# Mutating a minibinder against a Psychrobacter DUF4258 protein

The target, a DUF4258 domain-containing protein from Psychrobacter (possibly one domain of it): MLKPTYHFEKRIAQRGISRAMVKWTIDNGEIKGDKFITTRKIIRSIISKMNARITKLDRLKTKFKHFNVARLIDKARNRLLVQKKIALKILAKGGVVVVVDNAALITAYDVDSYKKY

The starting binder, 74 residues long: MKKLSKKELEKLEKKIQKIVEFFPEDTDIIIFILEIFLKNQGKISLKEFSKIVKKILKKPIGMSEKEYDKILKQ

Modelled complex:
Amino acid sequence: MLKPTYHFEKRIAQRGISRAMVKWTIDNGEIKGDKFITTRKIIRSIISKMNARITKLDRLKTKFKHFNVARLIDKARNRLLVQKKIALKILAKGGVVVVVDNAALITAYDVDSYKKY
Amino acid sequence: MKKLSKKELEKLEKKIQKIVEFFPEDTDIIIFILEIFLKNQGKISLKEFSKIVKKILKKPIGMSEKEYDKILKQ
Repeated sequence: MLKPTYHFEKRIAQRGISRAMVKWTIDNGEIKGDKFITTRKIIRSIISKMNARITKLDRLKTKFKHFNVARLIDKARNRLLVQKKIALKILAKGGVVVVVDNAALITAYDVDSYKKY
Repeated sequence: MKKLSKKELEKLEKKIQKIVEFFPEDTDIIIFILEIFLKNQGKISLKEFSKIVKKILKKPIGMSEKEYDKILKQ
């Protein structure tokens, strides 16, 4: 379990990066040394896969609409929509980098800021 | 087209629900299980459905083989 520092919380707040965006980046980002990196290309690819899954769930809901399992289909679809909204926020920033050291969350920043370093 | 009784459908729904609840964040598994059910509705036994699902699904981390088999065989 990654442990945020006080400075980490302050830095992400100042940069408009939410805890949800940090988690999304850790879950879906490329690992490069001590960093989890999402880029526009990675995020668009994941969103495309999410859209395909949502389409399949919508078709399944129509076929199962009179069954109790339709509620599980709705829950799965809603989870994807929440994740897609987070992905779109990260995409609007051009991607996010999360830096980790010894299970501590050190910092997070936009991908464009990463190029400066 | 051969239809299952209301009671048989309820049993099948319960098994699908249990399997889906073990993989709540794996949408591909949920889609896959439901598509197999639709494709084979009324054409295979619940035992054969469970075998197909078991053969294709990977064992989740932390779930014992017996727990996994129990879910699929009920």

The target's site is mostly helical. It combines hydrophobic residues (L57, L60, F64, V69, L72, I73, A76, L80 and the loop residue F67) with basic ones (R53, K56, K63, R79). The binder meets it with helices 1 and 2 and the loop between them.

All complexes here are modeled, so structures and binding outcomes alike are predictions rather than measurements. Each trial mutates the baseline, the best binder so far, and is compared with it.

## Helix 2 and the preceding loop

Q: In trial 1, could I31V boost predicted binding? The binder's I31, in helix 2, packs against target R53, K56, L57 and L60.

A: No, predicted binding falls, and the baseline stays. The variant has no reliable placement on the target. Valine is one carbon shorter and probably fills this central spot less well.

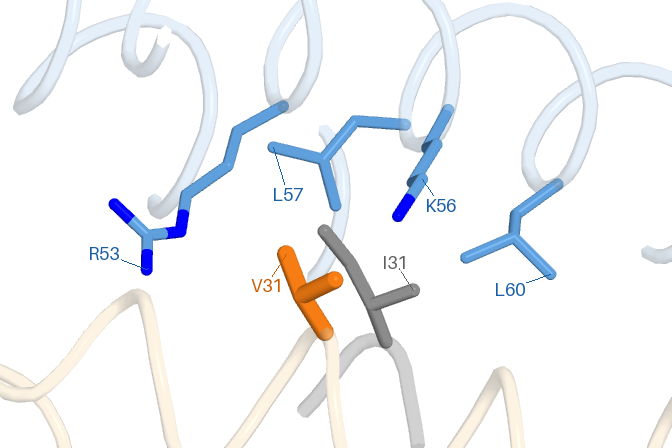
I31V beside target R53, K56, L57 and L60, with the old side chain gray, the new one orange and target residues blue. Dashes in these pictures mark polar contacts in a single prediction; the text follows the consensus of the predictions, so the two can differ.

Q: How would P24K change engagement with the target in trial 2? The binder's loop residue P24 hydrogen-bonds through its backbone to target R79.

A: It strengthens predicted engagement and enters the baseline. K24 keeps the backbone bond. Binder V20 picks up target V69, while binder Q17 and T27 lose their packing on target L72 and L80, respectively. Removing proline's constraint may let the loop settle better.

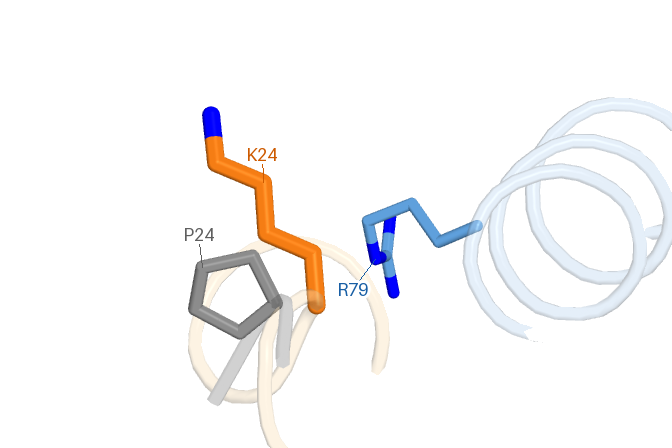
P24K with target R79.

Q: Trial 3 makes T27P at the start of helix 2, where threonine rests on target R53 and L57. How would the interaction change?

A: The predicted interaction is about the same, so T27 stays. Proline contacts target A76 and L80 instead, and helix 1 rearranges its contacts around target F67 and V69. Proline often suits a helix's first turn, and the exchanged contacts seem to balance.

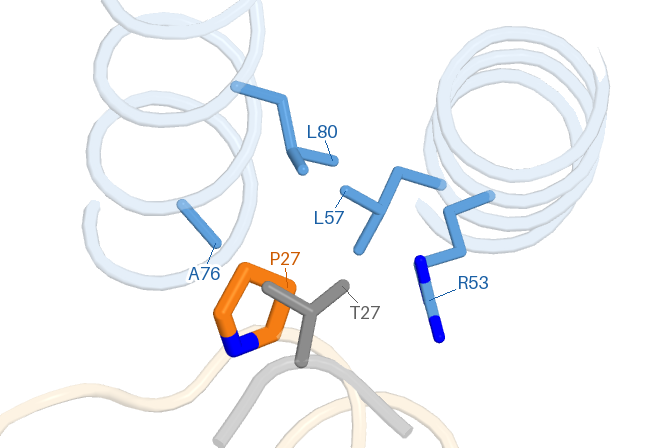
T27P among target R53, L57, A76 and L80.

## Along helices 1 and 2

Q: Could I16T, in trial 4, raise predicted affinity? The binder's I16, in helix 1, touches target V69 in the starting design but has no stable contact in this baseline.

A: No, it likely reduces binding and is dropped. No convincing complex emerges. Lost contacts cannot readily explain this, but a small polar residue may weaken helix 1 or the hydrophobic surface near target V69.

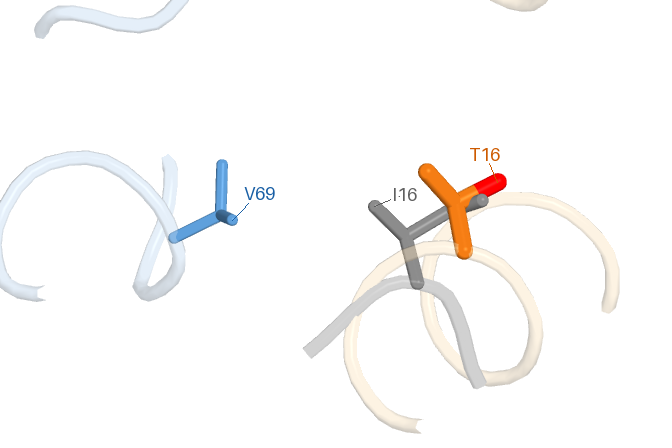
I16T near target V69.

Q: How would E21R/L38G alter engagement in trial 5? Binder E21, in helix 1, lies against target L72, and L38, in helix 2, against target K63 and F64.

A: Predicted engagement is far weaker, and neither mutation is kept. The binding geometry becomes uncertain. Glycine removes a packing side chain and destabilizes helices, while arginine adds positive charge near a basic target. Either could be responsible.

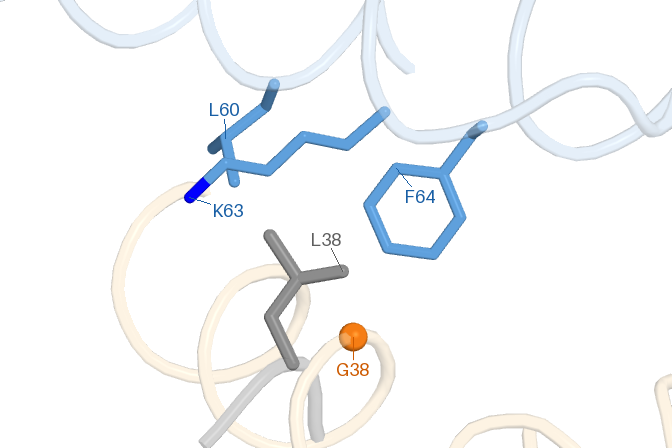
L38G with target L60, K63 and F64.

Q: What would E25Y/L34V do to the interaction in trial 6? The binder's loop residue E25 forms a salt bridge with target R79, and L34, in helix 2, contacts target L60, F64 and I73.

A: It is predicted to weaken it greatly, so the baseline holds. The model finds no dependable arrangement. Tyrosine cannot form the salt bridge, and β-branched valine may sit poorly in the helix, but their effects cannot be separated.

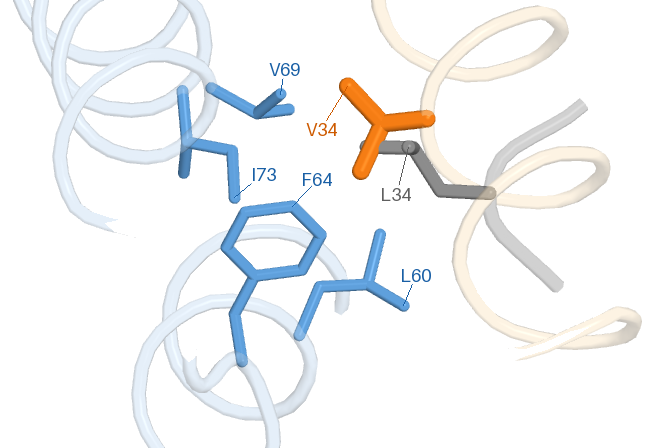
L34V with target L60, F64, V69 and I73.

Q: In trial 7, could D28I improve predicted binding? Binder D28, in helix 2, packs on target R53 and forms a salt bridge with it.

A: No, predicted binding drops sharply, and D28 stays. The variant cannot be placed with confidence. Isoleucine offers arginine no charge partner, suggesting that this bridge is an anchor.

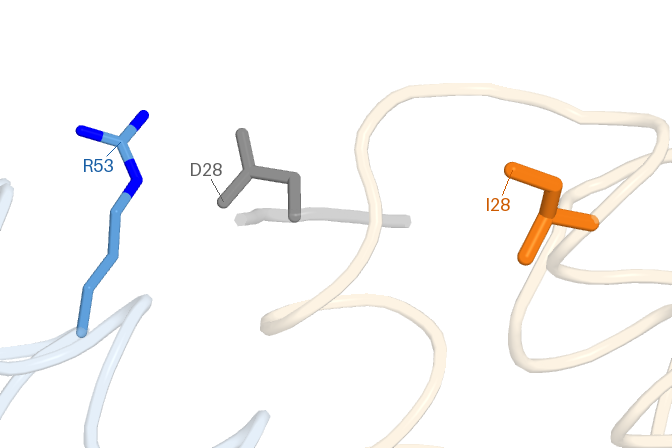
D28I near target R53, with the variant laid onto the earlier design's pose.

Q: How would L34E affect engagement in trial 8? The binder's leucine sits against target L60, F64 and I73.

A: It greatly weakens predicted engagement and is discarded. There is no trustworthy bound structure. Burying a carboxylate among hydrophobic side chains probably costs too much, since it must shed its water.

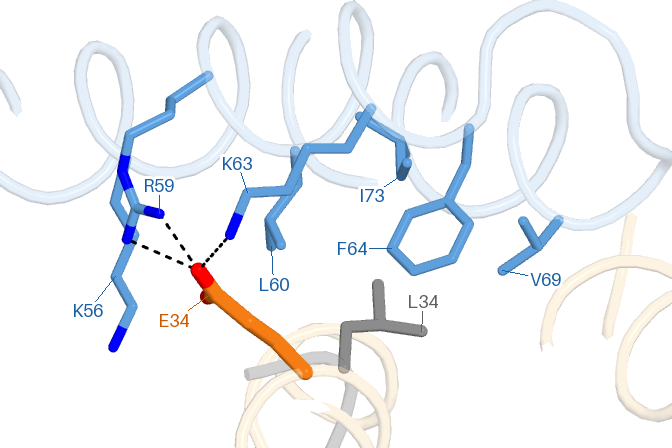
L34E with target L60, F64, V69 and I73 and the nearby K56, R59 and K63.

## Helix 1 and the periphery

Q: Trial 9 makes Q17E in helix 1, where glutamine only grazes target N68, V69 and L72. How would the interaction respond?

A: The predicted interaction strengthens, and E17 joins the baseline. It forms a salt bridge with target R71. Binder E13 gains a hydrogen bond to the backbone of target V69, and binder E25 a bridge to target K75, although some contacts go, including binder K24's bond to target R79. An acid plausibly complements this basic edge.

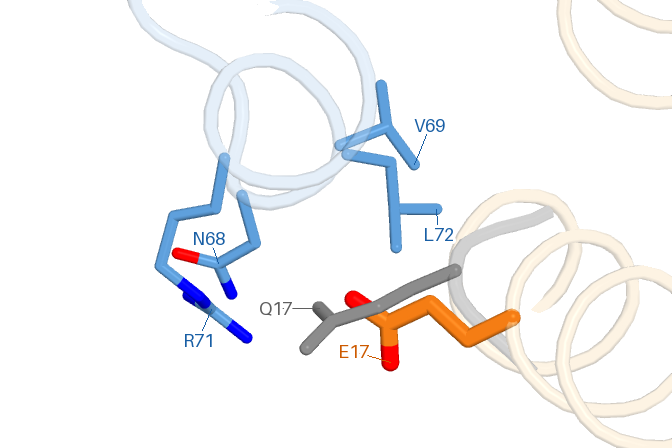
Q17E with target N68, V69, R71 and L72.

Q: Could V20A/D28E/E35R/L38E boost predicted affinity in trial 10? Binder V20, in helix 1, touches target L72. In helix 2, D28 pairs with target R53, E35 pairs with R59 and touches L60, and L38 packs on L60, K63 and F64.

A: No, predicted affinity is far lower, and the set is dropped. A20 and E28 keep their partners, and E38 adds a bridge to target K63. However, R35 loses its bridge and approaches the like-charged target K56, while binder I31 loses target K56 and L60. Repulsion and a charge beside target F64 are plausible causes, neither tested alone.

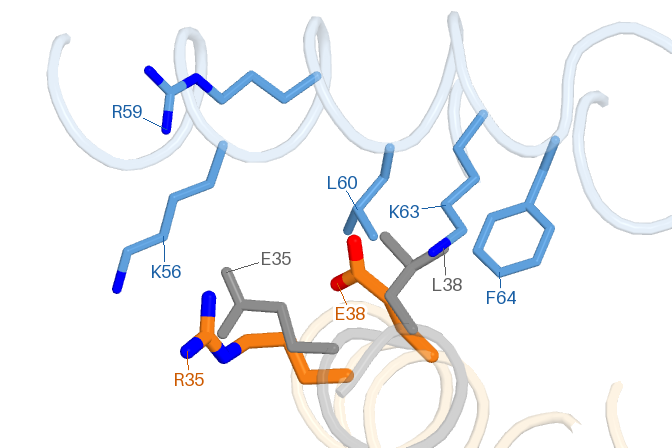
L38E and E35R with target K56, R59, L60, K63 and F64.

Q: How would I61A change engagement in trial 11? Binder I61, in helix 3, has no lasting target contact.

A: Predicted engagement is essentially unchanged, and I61 stays. Alanine makes no steady contact either, consistent with a position outside the interface.

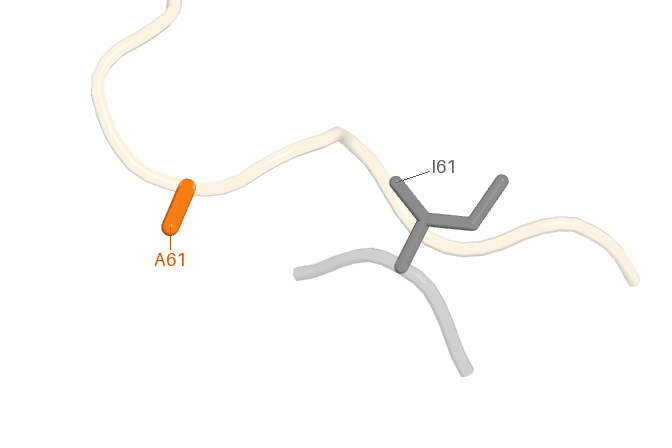
I61A, with the old binder laid onto the new pose and no target residue close enough to draw.

Q: How would E13V/E25F change the interaction in trial 12? Binder E13, in helix 1, packs on target F67, N68 and V69 and hydrogen-bonds to the backbones of N68 and V69. Binder E25 bridges to target K75 and R79, with a backbone bond to R79.

A: The predicted interaction weakens, so both glutamates stay. V13 touches only target F67, F25 merely packs on target R79, and binder E17 loses its bridge to target R71. New packing on target V69 and L72 apparently cannot repay the lost polar contacts.

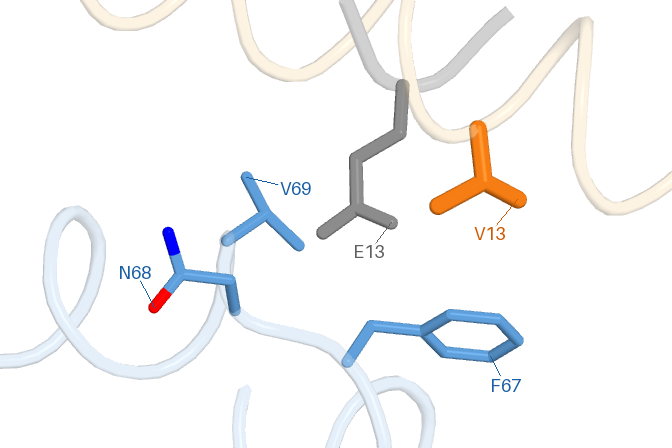
E13V with target F67, N68 and V69.

Q: In trial 13, could E13K increase predicted binding? It replaces the same glutamate, with its packing and hydrogen bonds around target F67, N68 and V69.

A: No, binding likely stays level, and the baseline is retained. K13 keeps only target F67, while binder V20 and E21 gain packing on target V69 and L72, respectively. E13's hydrogen bonds thus look dispensable, hinting that trial 12's loss comes from E25F or from valine itself.

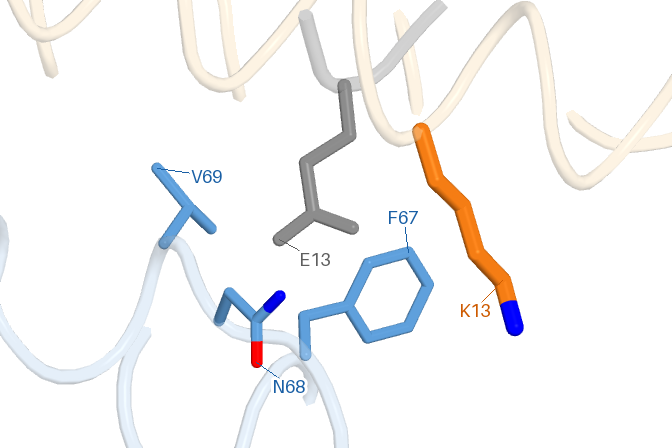
E13K with target F67, N68 and V69.

Q: How would K15A/I16L, both in helix 1, affect engagement in trial 14? Binder K15 has no consistent target contact, and I16 just brushes target V69.

A: Predicted engagement strengthens, and both are carried forward. A15 stays off the target, while L16 packs on target F64 and V69. Binder E17 takes over a hydrogen bond to target N68 from E13. Leucine's shape may fit better, though both mutations also favor helix formation and neither is isolated.

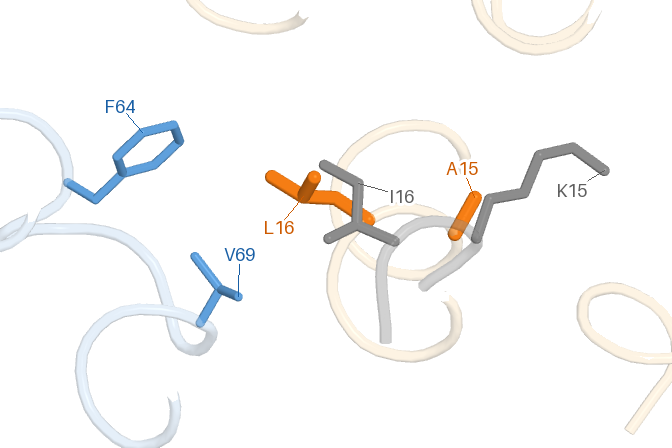
I16L and K15A with target F64 and V69.

## The central face and outlying positions

Q: What would D26N/T27P/L34S/K66E do to the interaction in trial 15? Binder T27 touches target R53, L57 and L80, and L34 touches target L60, F64, V69 and I73. Binder D26 (loop) and K66 (helix 4) have no regular target contacts.

A: The predicted interaction strengthens, and the whole set enters the baseline. P27 packs on target R53 and L80, S34 keeps L60 and F64, and N26 and E66 remain out of contact. Binder K24 now packs on target R79 despite their like charges. The contacts do not explain the gain, and no single mutation earns the credit. Serine, uncharged and unbranched, may avoid the problems suggested for glutamate and valine at 34.

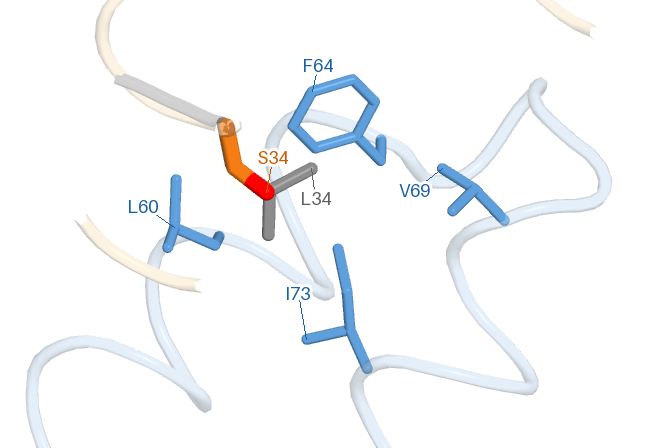
L34S with target L60, F64, V69 and I73.

Q: Could F23N/S50L enhance predicted binding in trial 16? Neither binder F23 (helix 1) nor S50 (helix 3) steadily touches the target.

A: No, it likely reduces binding and is set aside. The new residues make no steady contact either, so the interface offers no explanation. Losing phenylalanine might loosen the binder's own core.

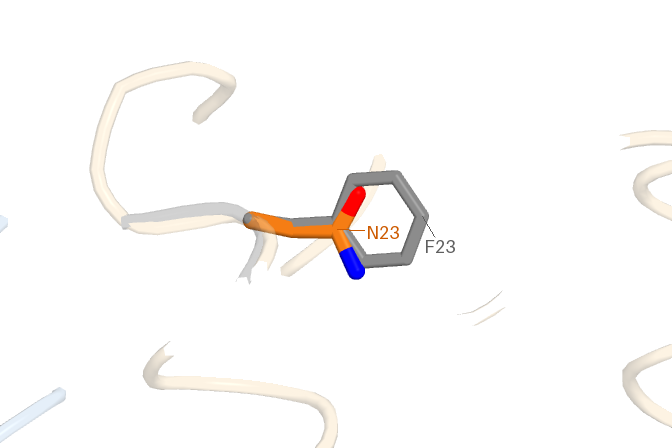
F23N, with no target residue close enough to draw.

Q: How would L16Y/E17Q/K24E/I31Y change engagement in trial 17? Binder L16 packs on target F64 and V69, E17 on V69, and I31 on R53, K56, L57 and L60. Binder K24 packs on target R79 and bonds to it through the backbone.

A: Predicted engagement falls steeply, and the baseline stands. No well-defined complex results. The tyrosines may crowd spots that suit aliphatic residues, and Q17 undoes an earlier gain. Any benefit from placing E24 near target R79 is hidden.

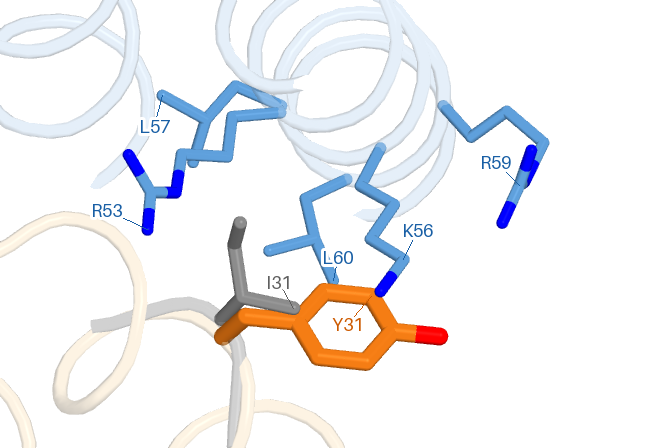
I31Y with target R53, K56, L57, R59 and L60.

Q: How would L16R/K24F/D28W/I31E alter the interaction in trial 18? Binder L16, K24 and I31 have the contacts just described, and D28 bridges to target R53.

A: It is predicted to weaken it severely, and none is kept. The binder's position is again uncertain. Charges enter hydrophobic packing sites at 16 and 31, and tryptophan cannot form the salt bridge, so several causes are plausible.

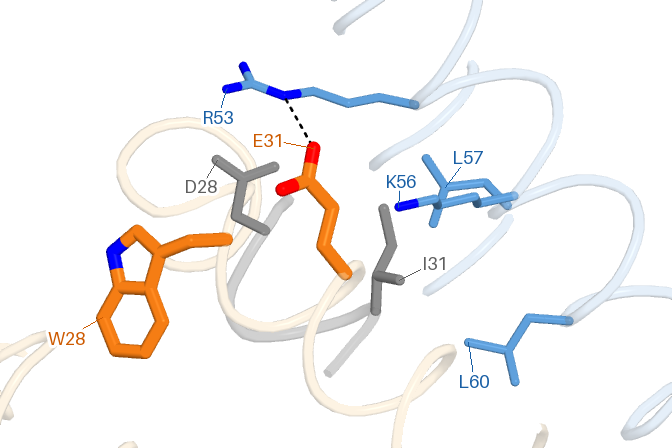
I31E and D28W with target R53, K56, L57 and L60.

## The resulting binder

The best design overall comes from trial 15: MKKLSKKELEKLEKALEKIVEFFKENPDIIIFISEIFLKNQGKISLKEFSKIVKKILKKPIGMSEEEYDKILKQ

It carries K15A/I16L/Q17E/P24K/D26N/T27P/L34S/K66E. It is predicted to bind far better than the start, with a confidently modeled interface.

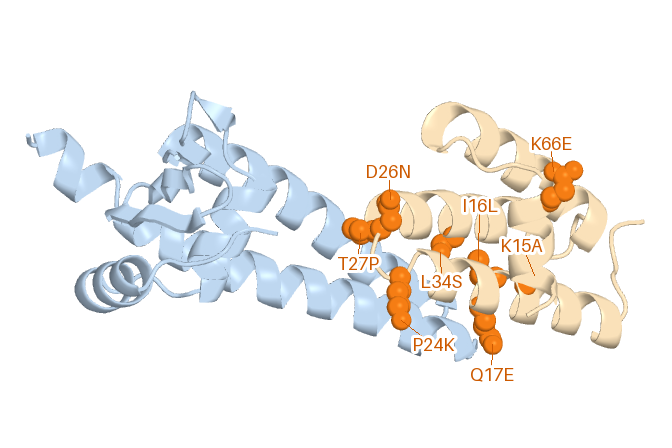
The whole final complex, with the target pale blue, the binder pale orange and side chains that differ from the start as orange spheres.

## What this target wants

The predictions favor an aliphatic center flanked by acids. On binder helix 2, the clearest needs are isoleucine at 31, against target L57 and L60, and an acid at 28 for target R53. Binder F37 and L38 cover the region around target F64. Position 34 accepts leucine or, in the combination tried, serine, and 27 accepts threonine or proline.

On binder helix 1, the models favor L16 against target F64 and V69, with V20 on target V69 and L72. Glutamate beats glutamine at 17, although its bridge to target R71 does not persist in the final model. Position 13 tolerates either charge. In the binder's loop, lysine is preferred to proline at 24, whose backbone bonds to target R79.

The predictions argue against shortening binder I31, placing threonine at 16, burying an acid at 34 or making 28 hydrophobic. Less certainly, because they come only in combinations, they disfavor bulky or charged residues at 16 and 31, replacing the binder's E21, E25, E35 or L38, and disturbing F23, which may support the fold.